The target was an HTH LytTR-type domain-containing protein from Paenibacillus.

Target sequence: MDLMTEILGQRIYDGEIDGDQFDTFKLGEVFFVDIFQPKKNYHIPRFHTTKGLFTFITTLEACKQIFLPLGFVALDVNNLVNVEHIREVTKTFYAITAHFEGGYTANVAKGKLPLVEHLLKKG

Starting binder, a 69-residue minibinder: DNDFLFKIVNRPSASEEEFNRLKNVQKRFAEKLDPILEEAESKEEWDRAMEENSDRIQKILEEIMEEEQ

Folding the sequences together gives this model.
Amino acid sequence: MDLMTEILGQRIYDGEIDGDQFDTFKLGEVFFVDIFQPKKNYHIPRFHTTKGLFTFITTLEACKQIFLPLGFVALDVNNLVNVEHIREVTKTFYAITAHFEGGYTANVAKGKLPLVEHLLKKG
Amino acid sequence: DNDFLFKIVNRPSASEEEFNRLKNVQKRFAEKLDPILEEAESKEEWDRAMEENSDRIQKILEEIMEEEQ
Repeated sequence: MDLMTEILGQRIYDGEIDGDQFDTFKLGEVFFVDIFQPKKNYHIPRFHTTKGLFTFITTLEACKQIFLPLGFVALDVNNLVNVEHIREVTKTFYAITAHFEGGYTANVAKGKLPLVEHLLKKG
Repeated sequence: DNDFLFKIVNRPSASEEEFNRLKNVQKRFAEKLDPILEEAESKEEWDRAMEENSDRIQKILEEIMEEEQ
């Protein structure tokens, strides 16, 4: 699979799955993947993309097998981030945050800061 | 290991027919998985259930893919 591969995903609205709303996105359009819980028993990947939020039934571990070879990196325990899409990184006393187009944000663990330190916003 | 899960999404094309077929596959897959995964209470349990049942889940997906073809 490569960055031009298209994925059929189910759209996420307000943290919920809309059962009839499907669209496609390319792997290269993904800013980052994290985990959300649309149903009590489901802990599935949430794809943040240029076209909005998507999911399909899989695991973060399966996503790692596809996305790590494409240059994505884990910046926190439950995410996979395309660093090339990060617009800036901010740091507060409590959190390090990567910011993306569309207002999306991903957490950065303190031990992972060196991977994105060059993107830190200076005050 | 679990890359078969990407097969149901890896074939969208310009064809509206194939798009709708894959959409139906995903909806049916979710329905078949509900009773298998109803006990997962965490991400770790979800990942474990998907891995431990991977052969069964793959067969379910392959049956749905064949029936929608």

The site on the target included a hydrophobic patch (M1, F56, A62, C63, I66), a strand spanning E6 to L8, a surface around F22, and loops at N41 to H43 and I57 to T59. Structures and outcomes alike came from computation, not experiment. Each design was built on and compared with the best so far, called the template. Mutations always refer to the binder.

In the F6L+K23N design, the predicted bond with the target was far weaker than in the starting template. Binder F6, in helix 1, had filled the hydrophobic patch, and K23, in helix 2, had lain against target F22. No reliable pose emerged, so the loss could not be traced to either mutation.

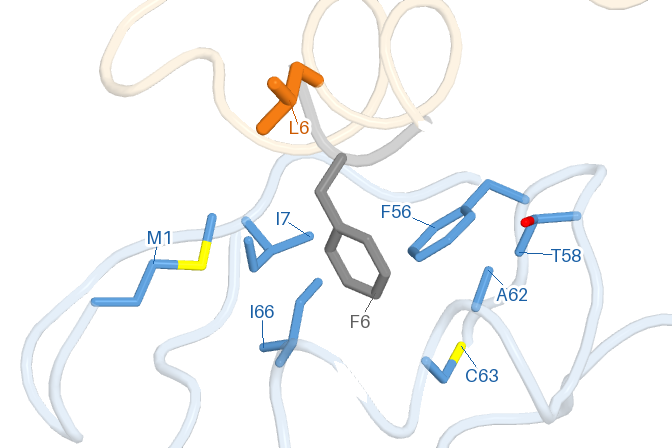
F6L beside target M1, F56, A62, C63 and I66, with the old side chain gray, the new one orange and target residues blue. Only one of the repeated predictions is pictured each time, with dashes for its possible hydrogen bonds; a bond that most other predictions lack is treated as absent in the text.

Computed affinity following F6M+L33Q turned out much lower. A flexible chain replaced the ring at binder position 6, and a polar amide replaced the helix 2 leucine that had touched target I57. Either might have weakened hydrophobic packing, but the pose was too uncertain to tell.

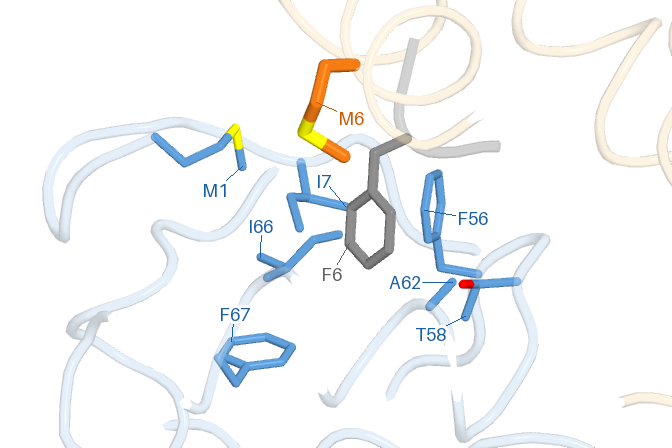
F6M with target M1, F56, A62, I66 and F67.

In the D1S+V9A design, predicted recognition of the target was far better. Binder D1 had grazed target Q65, while serine made no lasting contact. At the end of helix 1, alanine kept valine's backbone hydrogen bond to target L8 and its contact with F56, giving up packing against I7 and L8. A smaller side chain may have eased the backbone against the strand, though neither mutation was tested alone. This design became the template.

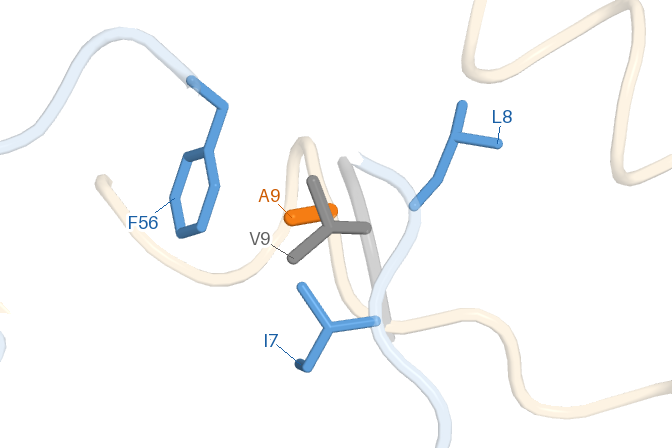
V9A with target I7, L8 and F56.

With W46Y installed, the design was predicted to be a superior binder. In helix 3, tryptophan had touched target N41 through I44 and I57, and hydrogen-bonded to the H43 backbone. Tyrosine stayed against Y42, H43 and I44, reached T59 and hydrogen-bonded to the T58 backbone. The smaller ring perhaps fitted better between these loops, and it was carried forward in the new template.

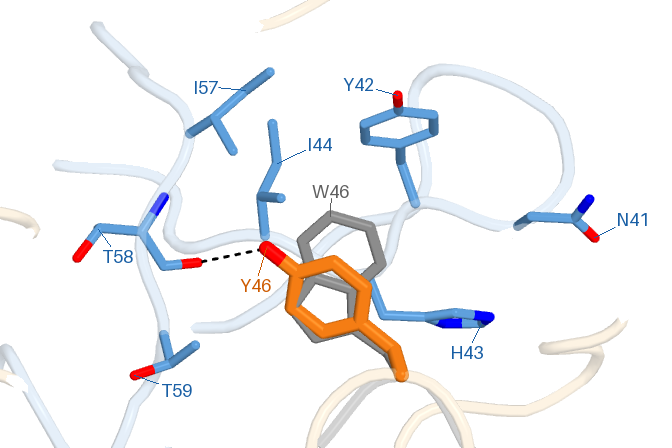
W46Y among target N41 to I44 and I57 to T59.

Compared with the template, N10W+Y46W showed a loss of predicted affinity. Binder W10, in the loop after helix 1, added target T5 to asparagine's contact with M1. The restored W46 hydrogen-bonded to the backbones of both target H43 and T58 but lost T59. The extra contacts did not pay off, consistent with a preference for tyrosine, although W10 could have shared the blame.

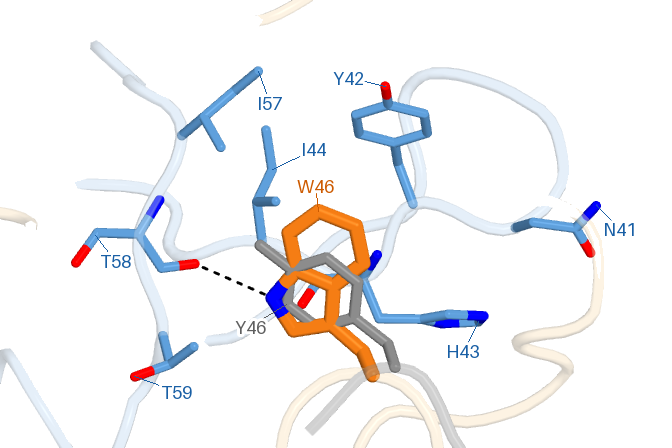
Y46W among target N41 to I44 and I57 to T59.

For Q26V+Y46K, modelled binding deteriorated sharply, and no dependable pose was found. Valine in helix 2 could not supply the side-chain hydrogen bond that glutamine had made to the target L8 backbone. Lysine put a flexible, charged chain where the ring had met target Y42 and I44. Either could have been costly.

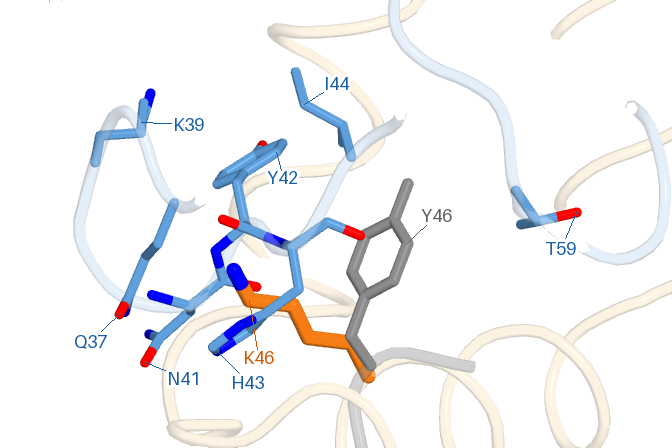
Y46K laid onto the earlier design's pose, with target K39, N41 to I44 and T59.

In the D3A+R11F design, the computed bond was stronger than in the template. Binder D3, in helix 1, had made no stable contact, whereas alanine touched target Q65 and hydrogen-bonded to it through its own backbone. In the following loop, phenylalanine kept arginine's backbone pairing with target E6 and its contacts with E6 and T24. Binder A9 also reached target I7. The credit could not be divided, and both mutations entered the template.

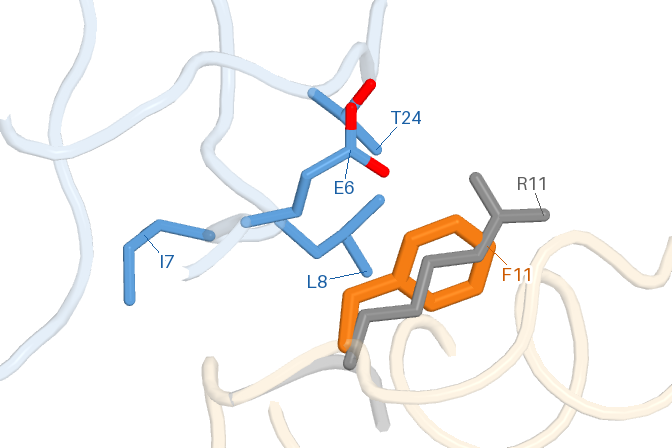
R11F with target E6, I7, L8 and T24.

Predicted affinity following Y46N turned out far lower. Asparagine made only a hydrogen bond to the target N41 backbone, losing tyrosine's bond to T58 and its packing against Y42, H43, I44 and T59. This single mutation suggested that a small polar group could not stand in for the ring.

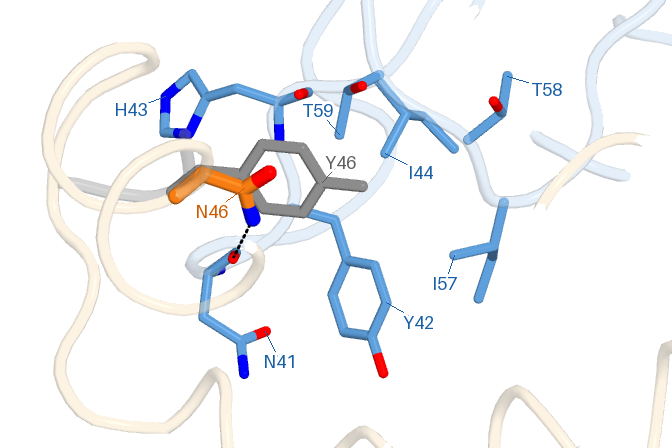
Y46N among target N41 to I44 and I57 to T59.

In the F6L+A9V design, modelled recognition was poorer. Binder F6 had reached target M1, F56, T58, A62, C63, I66 and F67, but leucine held only F56 and I66. Valine made the same contacts as alanine, so an underfilled patch seemed the likelier cause, though the two were not separated.

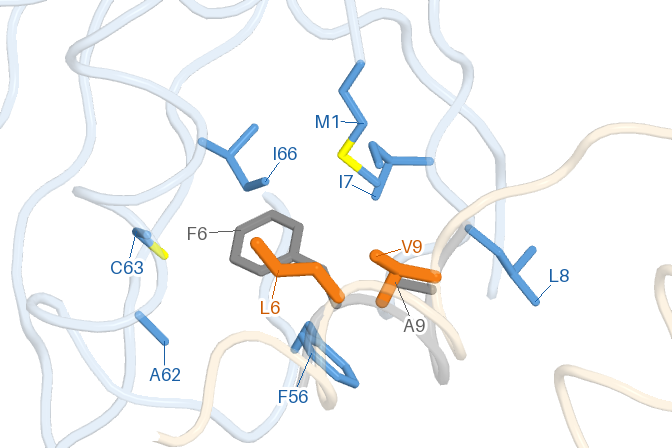
F6L and A9V with target M1, I7, L8, F56, A62, C63 and I66.

With N2F+F6Y installed, the design was predicted to be a much inferior binder. Near the binder's N-terminus, F2 exchanged asparagine's contact with target A62 for Q65 and I66. Binder Y6 retained only target M1, and A9 lost its backbone bond to target L8. The hydroxyl may have been unwelcome in the nonpolar patch, or the bulky F2 may have displaced the helix.

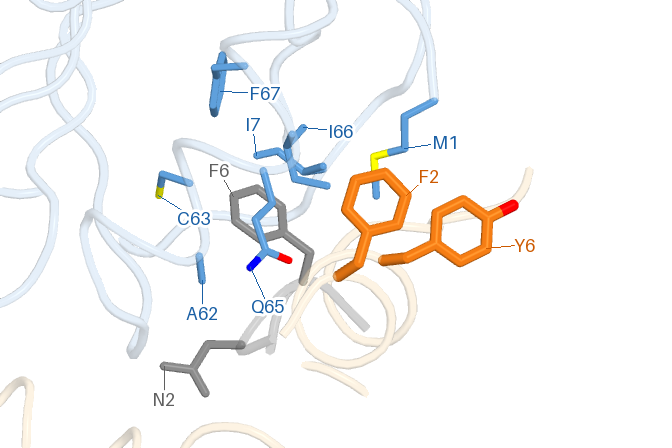
N2F and F6Y with target M1, A62, C63, Q65, I66 and F67.

Relative to the template, F6Y+Y46M showed a large loss of computed affinity. It added a hydroxyl to the ring in the hydrophobic patch and removed the ring that had lain against target Y42 and I44. Without a trustworthy pose, the new contacts remained unknown.

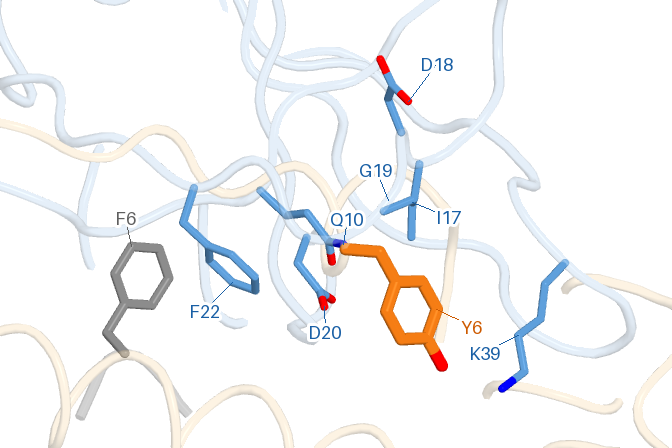
F6Y in the variant laid onto the earlier design's pose, with target Q10, I17 to D20, F22 and K39.

For N2H+A40P, predicted binding deteriorated greatly, again with no credible pose. Binder N2 had touched target A62, and A40, in the loop before helix 3, had only brushed target N41. Such light contacts did not explain the loss, though proline might have distorted the loop.

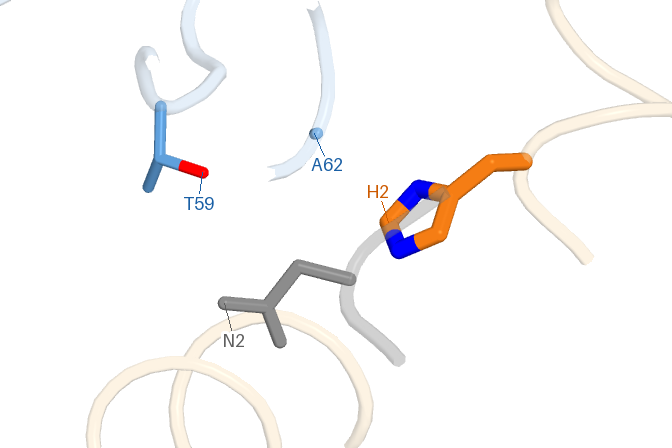
N2H laid onto the earlier design's pose, with target T59 and A62.

In the I8E+A9G design, the modelled bond was far weaker. Binder position 8, in helix 1, left target F56 for M1. Glycine lost alanine's contacts with target I7 and F56 and its backbone bond to L8. A charge beside hydrophobic residues, a looser helix end, or both could have been responsible.

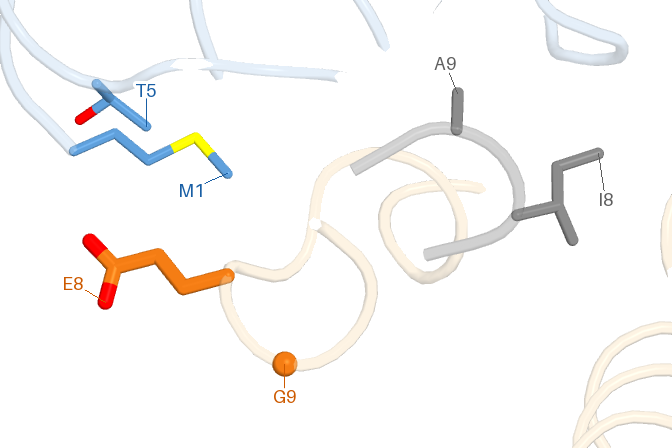
I8E and A9G with target M1 and T5, the old binder laid onto the new pose.

Computed affinity following I8T turned out about unchanged, and the template stayed. Threonine only skimmed target F56, where isoleucine had rested, and binder A3 lost its hydrogen bond to target Q65. Neither interaction appeared essential.

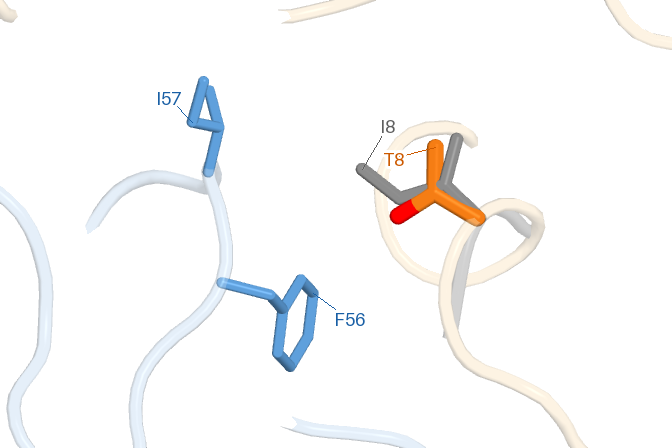
I8T with target F56 and I57.

In the F6S+K43S design, predicted recognition was much poorer. Binder S6 left the hydrophobic patch, scarcely reaching target M1. In helix 3, S43 kept target H43 but lost lysine's contact with I35 and its hydrogen bond to N78. Both mutations stripped away contacts, so either could have contributed.

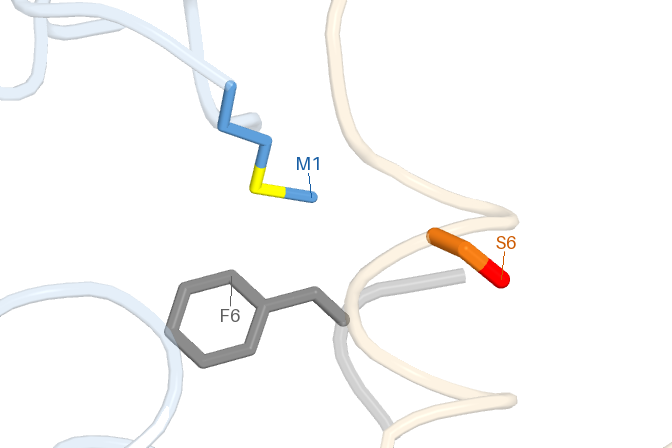
F6S with target M1, the old binder laid onto the new pose.

With A30I installed, the design was predicted to be a roughly equivalent binder and was not adopted. This helix 2 position kept its backbone hydrogen bond to target Y42, and isoleucine added contact with I57. Binder F29 and L33 already touched that residue, perhaps leaving little to gain.

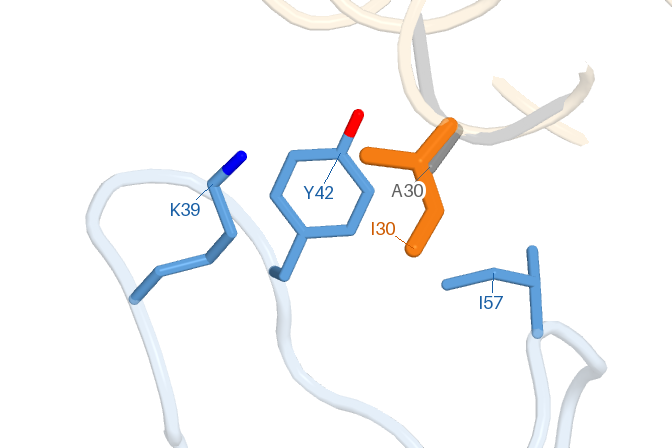
A30I with target K39, Y42 and I57.

Compared with the template, L37I showed essentially no change in predicted affinity and was not kept. Late in helix 2, isoleucine still touched target Y42 but traded leucine's backbone hydrogen bond to N41 for packing. Binder D34 lost its salt bridge to target K39, while A40 gained a backbone bond to target N41. These polar contacts seemed exchangeable.

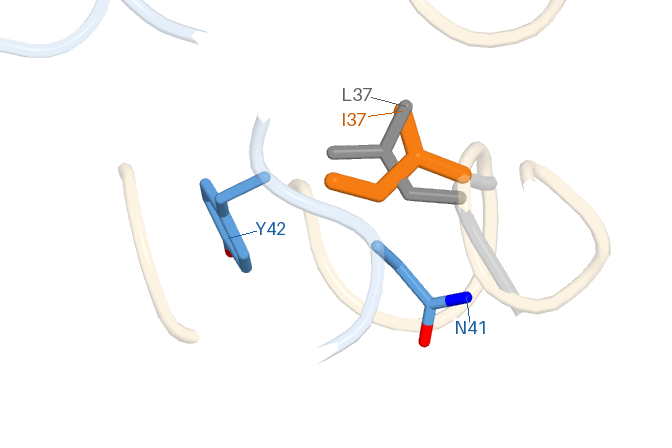
L37I with target N41 and Y42.

The best design overall carried D1S+D3A+V9A+R11F+W46Y. It was predicted to bind far better than the start, with a confidently modelled interface.

Final sequence: SNAFLFKIANFPSASEEEFNRLKNVQKRFAEKLDPILEEAESKEEYDRAMEENSDRIQKILEEIMEEEQ

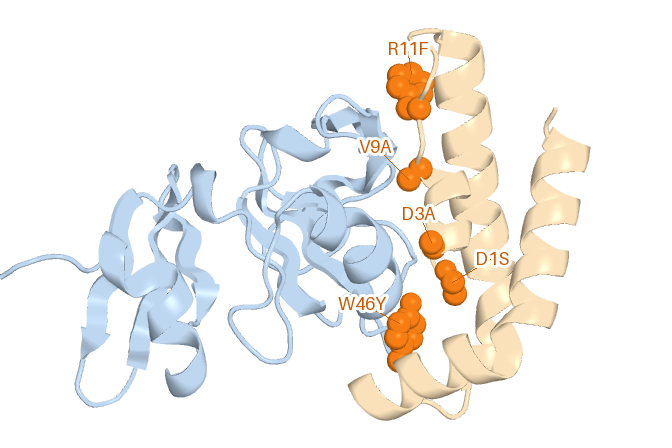
The final complex, with the target pale blue, the binder pale orange and side chains that differ from the start as orange spheres.

The predictions favored a binder held by two aromatic rings. One was phenylalanine at binder position 6, filling the target patch around F56, A62 and I66. Every design with leucine, methionine, tyrosine or serine there fared worse, although each carried a second mutation. The other was at position 46, between target Y42 to I44 and T58 to T59, where tyrosine beat tryptophan and asparagine fell far behind.

Also favored, each as part of a pair, were alanine at binder position 9, backbone-bonded to target L8, serine at 1, alanine at 3 and phenylalanine at 11. Binder F19, K23 and Q26 met the target around L8 and F22, and K43 reached target N78, but their individual worth was not isolated. Binder positions 8, 30 and 37 tolerated the uncharged single substitutions tried, without gain. Beyond losing either ring, the changes to avoid, on the weaker evidence of paired mutations, were glycine at 9, a charge at 8, bulky rings at 2 and proline at 40.